# Nanobody replacements at a helical face of a PaaI family thioesterase

The nanobody covers a largely helical surface of a bacterial PaaI family thioesterase, where a patch of alanines lies among leucine, tyrosine and polar side chains, next to a strand. All structures and binding outcomes here are computational estimates, and none has been measured.

Target sequence: MCTVGGALHGGALMSLADAAGAACAYLNLPPGGSTSTIESKTNFFRAVRGGTVHATSRPLHVGRTLVVVQTDLHDDEHRLVAQTTQTQAVRPPS

Starting nanobody: QVQLQESGGGLVQAGGSLRLSCAASGNTSSLKYVGWYRQAPGKEREFVAAIGSDGNTLYADSVKGRFTISRDNAKNTVYLQMNSLKPEDTAVYYCASITGQYWGQGTQVTVSS

The predicted pose of the binder on its target:
């Protein structure tokens, strides 16, 4: 159970963003491919004290060996609370 | 290694509800996020929802407010409660690890008007 009545720890937001970005990266691969996160950087803009954090991910670059994804995180009032950029290594289908 | 098994698909009228289940077995401690992708005929596979071991959830915009993902750790089972179903929700729903490494066999959901 994540957060009630207080701010989420920075690590919890990074975990959520990493998952959202991984899904986005996967969806941009050829069938059968998979990804793993090489690096991730999160900028934190606003404390989150409760409610749900909403992640929106989009690819910034889709290459043969790397995908770069940006994920914006918003609170229930649609305010930007964090932004994550991550690089995913591409594992092609065997 | 991990095995994922879906159940709960079927035919339902628009506006109705279904609950999908995904039972996980094997070395499930290695799964950080498990969730659902779906694929309709002639369309690309799309993300639906996922839940992490920490309880955090992710939803595609197209299903927010209508679908709820939950987890029963004692049963190693992830659930997708689908309410207010629309014909465009018709697809094969796959339980999967979020990175695409492990997949279930898929379960058909058909929403009639």
């Amino acid at each position: 159970m994540c957060t009630v009545g207080g701010a989420l720890h920075g690590g919890a937001l990074m975990s959520l963003a990493d998952a959202a970005g991984a899904a986005c990266a996967y969806l941009n691969l050829p069938p059968g491919g998979s990804t793993s996160t090489i690096e991730s950087k999160t900028n934190f803009f606003r404390a989150v004290r409760g409610g749900t954090v909403h992640a929106t991910s989009r690819p910034l670059h889709v290459g043969r060996t790397l995908v770069v994804v940006q994920t914006d995180l918003h609170d229930d009032e649609h305010r930007l609370v964090a932004q994550t950029t991550q690089t995913q290594a591409v594992r092609p289908p065997s | 290694q991990v095995q994922l098994q879906e159940s709960g698909g079927g035919l339902v009228q628009a506006g109705g509800s279904l609950r999908l289940s995904c039972a996980a077995s094997g070395n499930t401690s290695s799964l950080k996020y498990v969730g659902w992708y779906r694929q309709a005929p002639g369309k690309e596979r799309e993300f639906v929802a996922a839940i992490g071991s920490d309880g955090n959830t992710l939803y595609a915009d197209s299903v927010k407010g209508r679908f709820t993902i939950s987890r029963d750790n004692a049963k190693n089972t992830v659930y997708l409660q689908m309410n207010s179903l629309k014909p465009e929700d018709t697809a094969v729903y796959y339980c999967a690890s979020i990175t695409g490494q492990y997949w279930g066999q898929g379960t058909q959901v058909t929403v009639s008007s």

Numbering is sequential along each chain and follows no antibody scheme. Initially, the binder's Tyr33 (CDR1), Leu58 (CDR2) and Ile98 (CDR3) converge on target Ala19. In the binder's framework, Phe47 rests on target Ala23, while Tyr37, Arg45 and Trp103 engage target Tyr26. Each round makes two replacements in the working design, the best nanobody so far.

## The loops around the alanine patch

Round 1 changes isoleucine 98 to leucine and glycine 100 to alanine. The isoleucine lies against target Ala19 and Ala23, and the glycine grazes target Tyr26 and Ser34. Predicted affinity decreases. No reliable pose emerges to show which replacement is responsible.

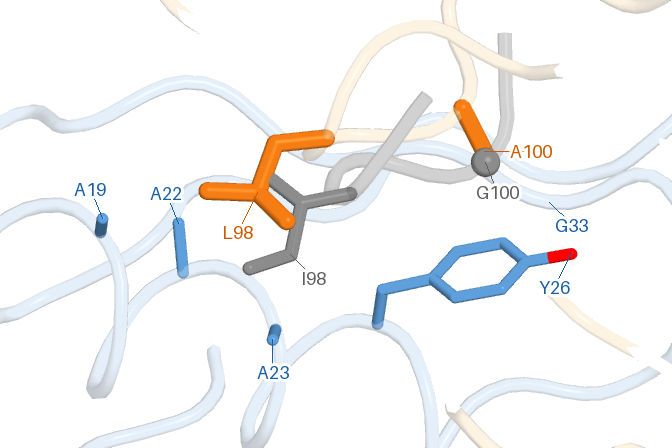
Isoleucine 98 to leucine and glycine 100 to alanine near target Ala19, Ala23 and Tyr26, with old side chains gray, new ones orange and target residues blue. Here and below, any dashes link polar atoms that lie close in one sampled model; some don't hold up in repeat predictions, and the text doesn't count them.

Round 2 pairs isoleucine 98 to tyrosine with threonine 99 to glutamine. The threonine lightly contacts target Ala22, Tyr26, Ser34 and Thr35. The variant scores below the working design. Its placement is uncertain, but a ring at position 98 may be too bulky for the helix face.

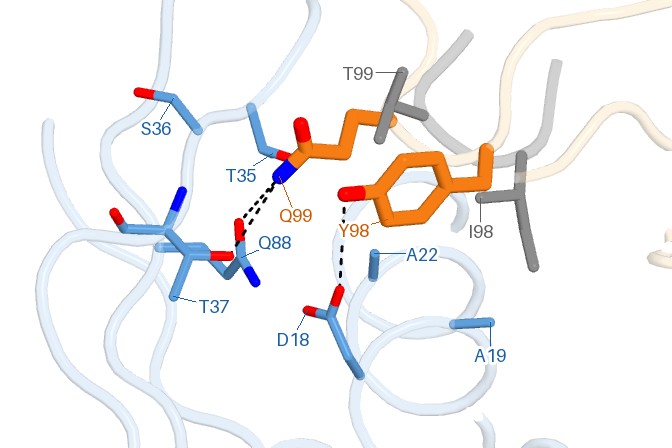
Isoleucine 98 to tyrosine and threonine 99 to glutamine near target Ala19, Ala22 and Thr35.

Round 3 converts tyrosine 33 to isoleucine, over target Ala19, and glycine 100 to leucine, beside target Tyr26. Computed binding goes down sharply. The new contacts are unresolved; isoleucine may lack the tyrosine's reach, or leucine may crowd CDR3.

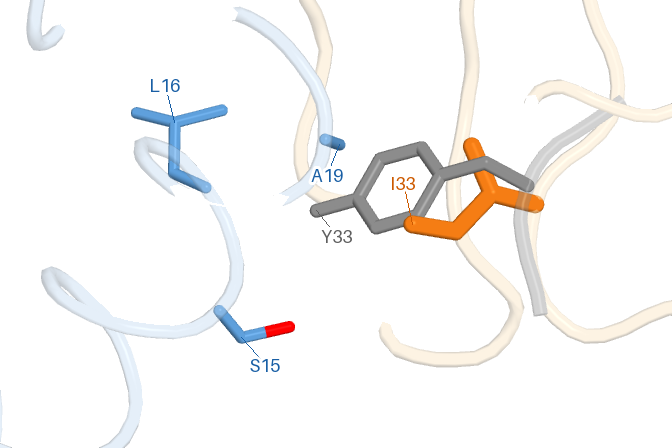
Tyrosine 33 to isoleucine, overlaid on the earlier pose, with target Ser15, Leu16 and Ala19.

In round 4, tyrosine 33 to threonine accompanies aspartate 54 to asparagine, at a CDR2 position that brushes target Ser15. By the model, this nanobody is much less likely to bind. It has no dependable pose, though a short threonine could leave target Ala19 poorly covered.

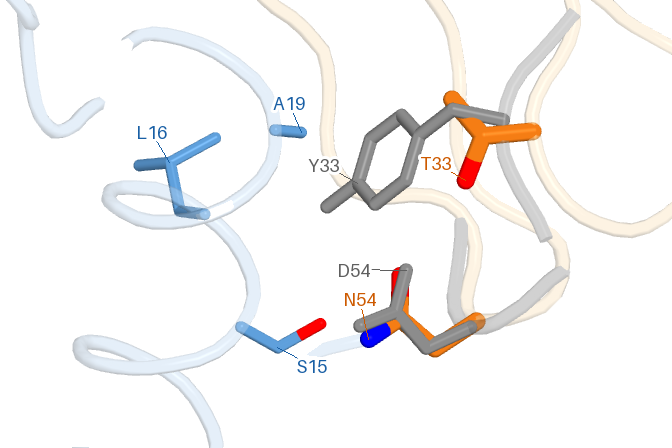
Tyrosine 33 to threonine and aspartate 54 to asparagine, overlaid on the earlier pose, with target Ser15, Leu16 and Ala19.

Round 5 changes threonine 57 to asparagine, at the fringe of target Leu16, and isoleucine 98 to tryptophan, on the alanine patch. Predicted affinity decreases greatly. The complex is poorly defined, but crowding at position 98 would agree with round 2.

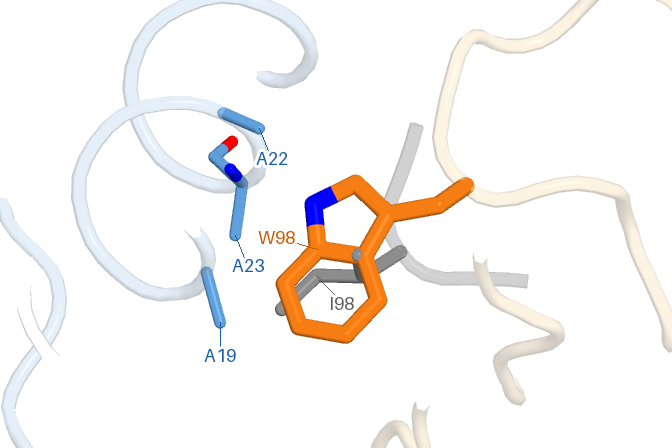
Isoleucine 98 to tryptophan beside target Ala19, Ala22 and Ala23.

## CDR1, CDR2 and the start of the helix

Round 6 combines tyrosine 33 to leucine, over target Ala19, with aspartate 54 to asparagine, near target Ser15. The pair scores far below the working design and cannot be placed reliably. Hydrophobicity alone may be insufficient at position 33, although the shared asparagine could contribute both here and in round 4.

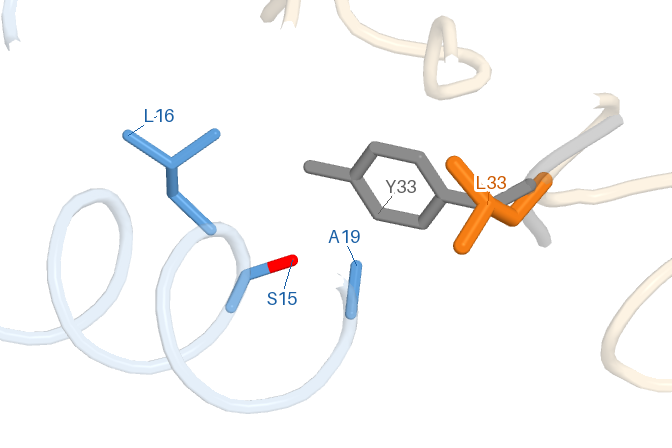
Tyrosine 33 to leucine, overlaid on the earlier pose, with target Ser15, Leu16 and Ala19.

Round 7 changes serine 30 to isoleucine and serine 53 to aspartate. Neither serine touches the target consistently. Computed binding goes down. The pose is uncertain, and the contacts offer no explanation.

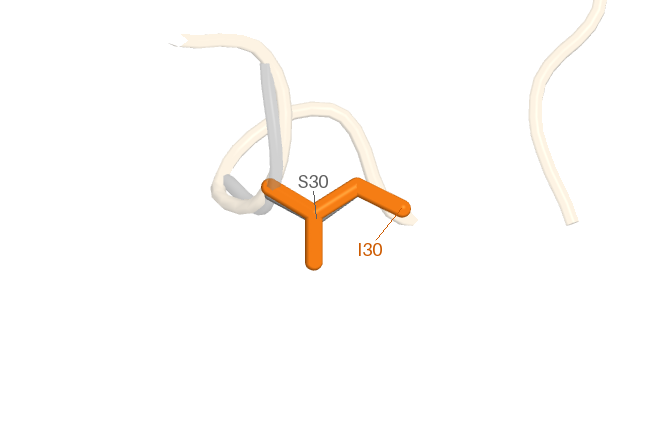
Serine 30 to isoleucine, overlaid on the earlier pose, with no target residue near enough to draw.

Round 8 takes tyrosine 33 to asparagine and glycine 100 to phenylalanine, at the contacts with target Ala19 and Tyr26 respectively. A large decrease in predicted affinity follows, with no settled pose. Lost reach at position 33 and added bulk in place of a flexible glycine are both plausible causes.

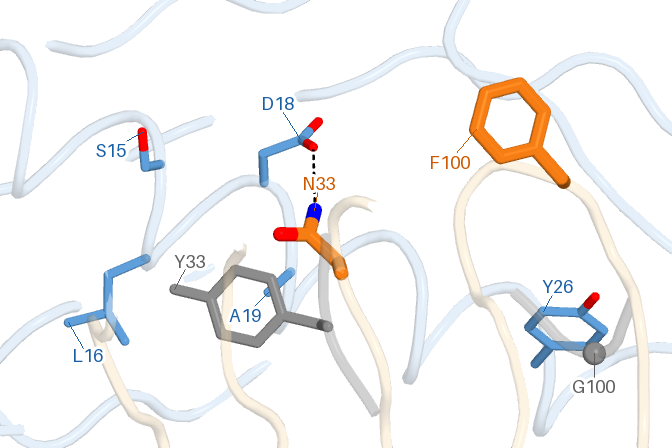
Tyrosine 33 to asparagine and glycine 100 to phenylalanine near target Asp18, Ala19 and Tyr26.

Round 9 joins tyrosine 33 to leucine with asparagine 56 to phenylalanine. The asparagine only skims Ala12, in a target loop. The variant is less likely to bind, by the model, so the starting nanobody remains the working design. The loss is milder than in round 6, perhaps because a ring helps at position 56 or because binder Asp54 is retained, but no trustworthy pose distinguishes these readings.

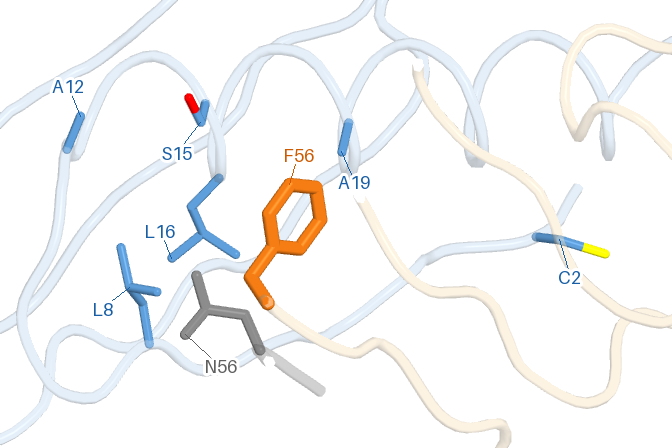
Asparagine 56 to phenylalanine near target Leu8, Ala12 and Ser15.

Round 10 changes aspartate 54 to methionine and asparagine 56 to tyrosine, where the old residues graze target Ser15 and Ala12 respectively. Predicted affinity increases, and both replacements enter the working design. Binder Tyr56 lies against target Ala12 and Ser15, whereas the methionine finds no lasting contact. Binder Tyr33 now also rests on target Ser15 and hydrogen-bonds to its backbone, while binder Leu58 loses target Leu16 and binder Ile98 loses target Ala19. Broader coverage by the new ring may explain the gain, though its effect is not isolated.

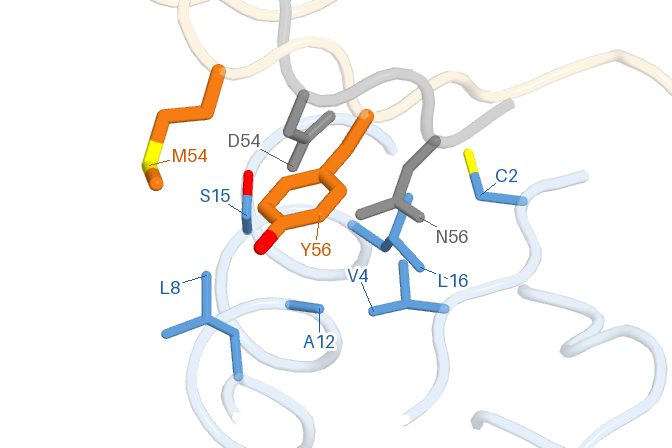
Aspartate 54 to methionine and asparagine 56 to tyrosine near target Leu8, Ala12 and Ser15.

## CDR3 and the neighbouring strand

Round 11 converts isoleucine 98 to valine and threonine 99 to leucine. In the working design, the isoleucine touches target Ala23, and the threonine sits against target Thr35, the two joined by a main-chain hydrogen bond. Computed binding goes down steeply. No clear pose remains; a wholly nonpolar leucine may be ill suited to the strand's polar backbone.

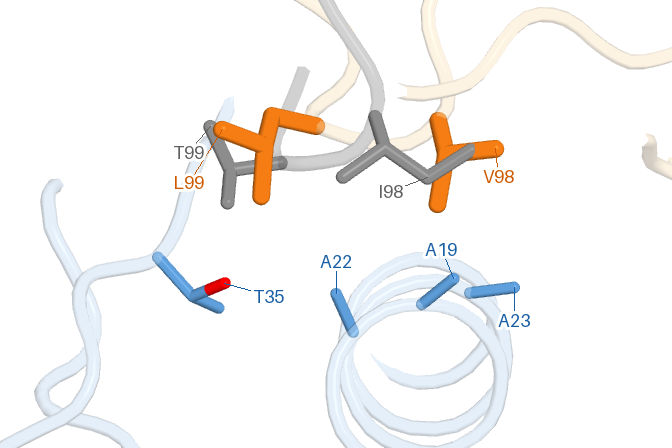
Isoleucine 98 to valine and threonine 99 to leucine near target Ala22, Ala23 and Thr35.

At the same contacts, round 12 tests isoleucine 98 to valine with threonine 99 to asparagine. This variant scores above the working design and takes its place. Binder Val98 fits against target Ala22 and Ala23. Binder Asn99 preserves the packing and main-chain bond with target Thr35 and adds a side-chain hydrogen bond to that residue's backbone. Rounds 11 and 12 differ only at position 99, so the model prefers asparagine to leucine there, probably for its amide. The valine's own contribution is unknown.

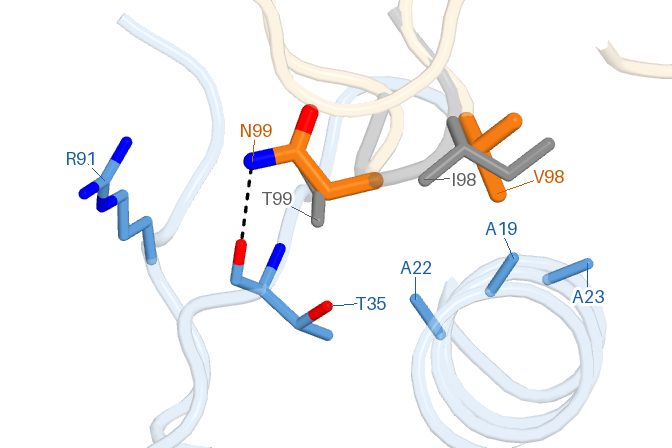
Isoleucine 98 to valine and threonine 99 to asparagine near target Ala22, Ala23 and Thr35.

## The helix face and its margins

Round 13 changes tyrosine 33 to glutamine and glycine 52 to leucine. The tyrosine contacts target Ser15 and Ala19, hydrogen-bonding to the former, while the glycine has no stable partner. By the model, the variant is more likely to bind, and both replacements are kept. Binder Gln33 stays on target Ala19 and hydrogen-bonds to target Asp18, and binder Leu52 covers target Ser15, Leu16 and Ala19. Binder Lys32 loses a salt bridge to target Asp18, and binder Tyr56 leaves target Ser15. The replacements may cooperate, with the slimmer glutamine making room for leucine.

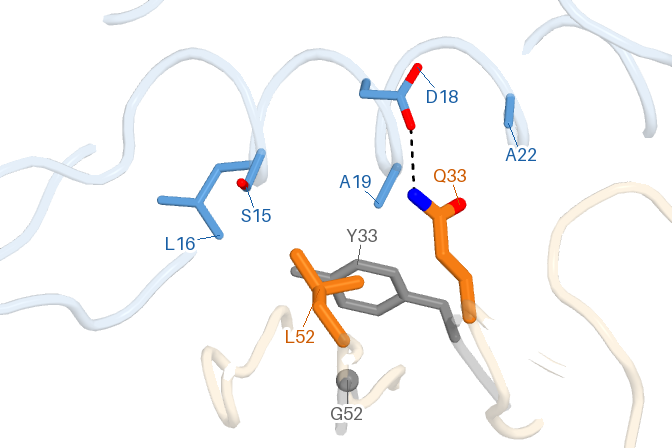
Tyrosine 33 to glutamine and glycine 52 to leucine near target Ser15, Leu16, Asp18 and Ala19.

Round 14 takes leucine 52 to asparagine, on that same patch, and threonine 57 to leucine, at the edge of target Leu16. Predicted affinity decreases, and the pair is dropped. Binder Asn52 only brushes target Ser15 and Leu16, and binder Leu57 remains peripheral. Lost nonpolar packing probably outweighs a new hydrogen bond from binder Gln33 to the backbone of target Ala19.

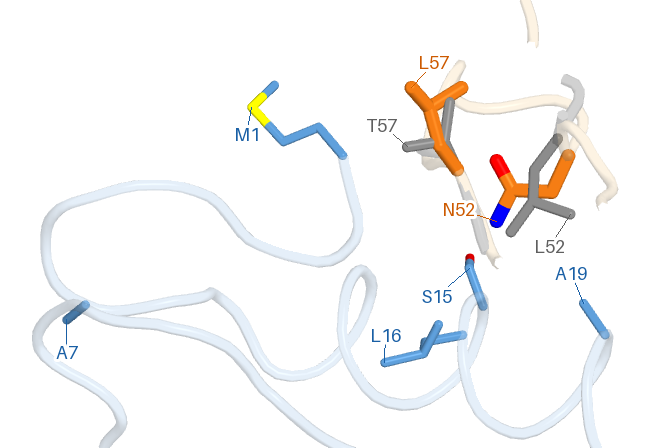
Leucine 52 to asparagine and threonine 57 to leucine near target Ser15, Leu16 and Ala19.

Round 15 combines tyrosine 59 to asparagine with glycine 100 to tyrosine. Binder Tyr59 has no persistent target contact, and the glycine skims target Tyr26, Gly33 and Ser34. The variant scores far below the working design, which is retained. Its geometry is unresolved, but as in rounds 1, 3 and 8, a side chain at position 100 may crowd or distort CDR3.

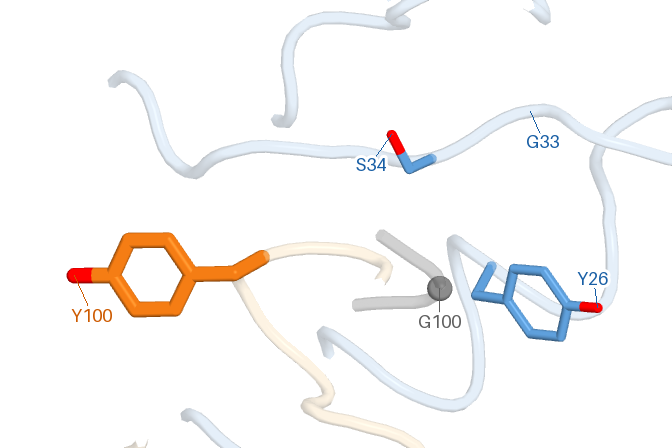
Glycine 100 to tyrosine, overlaid on the earlier pose, with target Tyr26, Gly33 and Ser34.

Round 16 changes glutamine 33 to phenylalanine and valine 98 to isoleucine. The glutamine engages target Asp18 and Ala19, and the valine target Ala22 and Ala23. Computed binding goes down markedly, and neither replacement is kept. Isoleucine touches the same alanines as valine, while phenylalanine lies on target Asp18 and Ala19 without the hydrogen bond. Covering a carboxylate with a nonpolar ring may be costly, even though binder Lys32 regains its salt bridge.

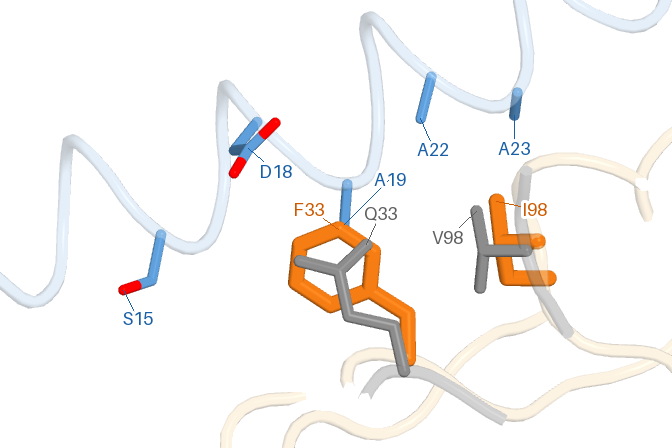
Glutamine 33 to phenylalanine and valine 98 to isoleucine near target Asp18, Ala19, Ala22 and Ala23.

## The interface as a whole

The best design is that of round 13, which also carries the replacements of rounds 10 and 12. Its predicted affinity is far above that of the starting nanobody, and its interface is modelled with moderate confidence.

Final nanobody: QVQLQESGGGLVQAGGSLRLSCAASGNTSSLKQVGWYRQAPGKEREFVAAILSMGYTLYADSVKGRFTISRDNAKNTVYLQMNSLKPEDTAVYYCASVNGQYWGQGTQVTVSS

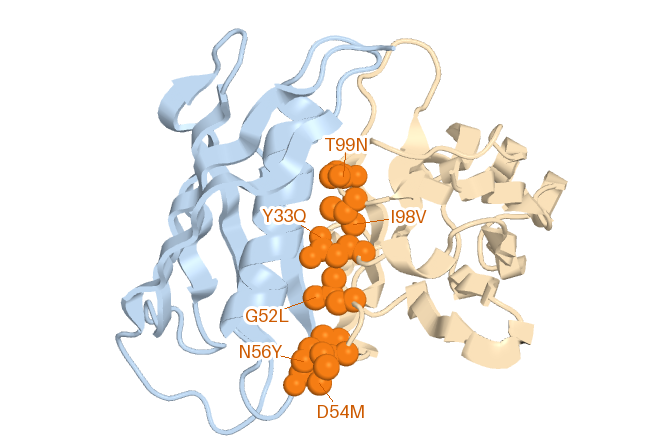
The whole final complex, with the target pale blue, the binder pale orange and side chains that differ from the start as orange spheres.

The predictions favor medium-sized aliphatic side chains over the alanine-rich helix: binder Leu52 and Leu58 around target Ala19, and binder Val98 on target Ala22 and Ala23. At the polar margins they favor amides, with binder Gln33 reaching target Asp18 and binder Asn99 bonding to the backbone of target Thr35. An aromatic ring, binder Tyr56, covers target Ala12.

The framework, which no round varies, completes the site. Binder Phe47 covers target Ala23, binder Tyr37 and Trp103 lie against target Tyr26, and binder Arg45 and Lys64 hydrogen-bond to target Tyr26 and His54 respectively.

In the binder, the predictions disfavor short or purely nonpolar residues at position 33, asparagine at 52, large rings at 98, leucine at 99 and every tested substitute for Gly100. Because replacements come in pairs, most of these preferences are inferences; the most direct is for asparagine over leucine at position 99.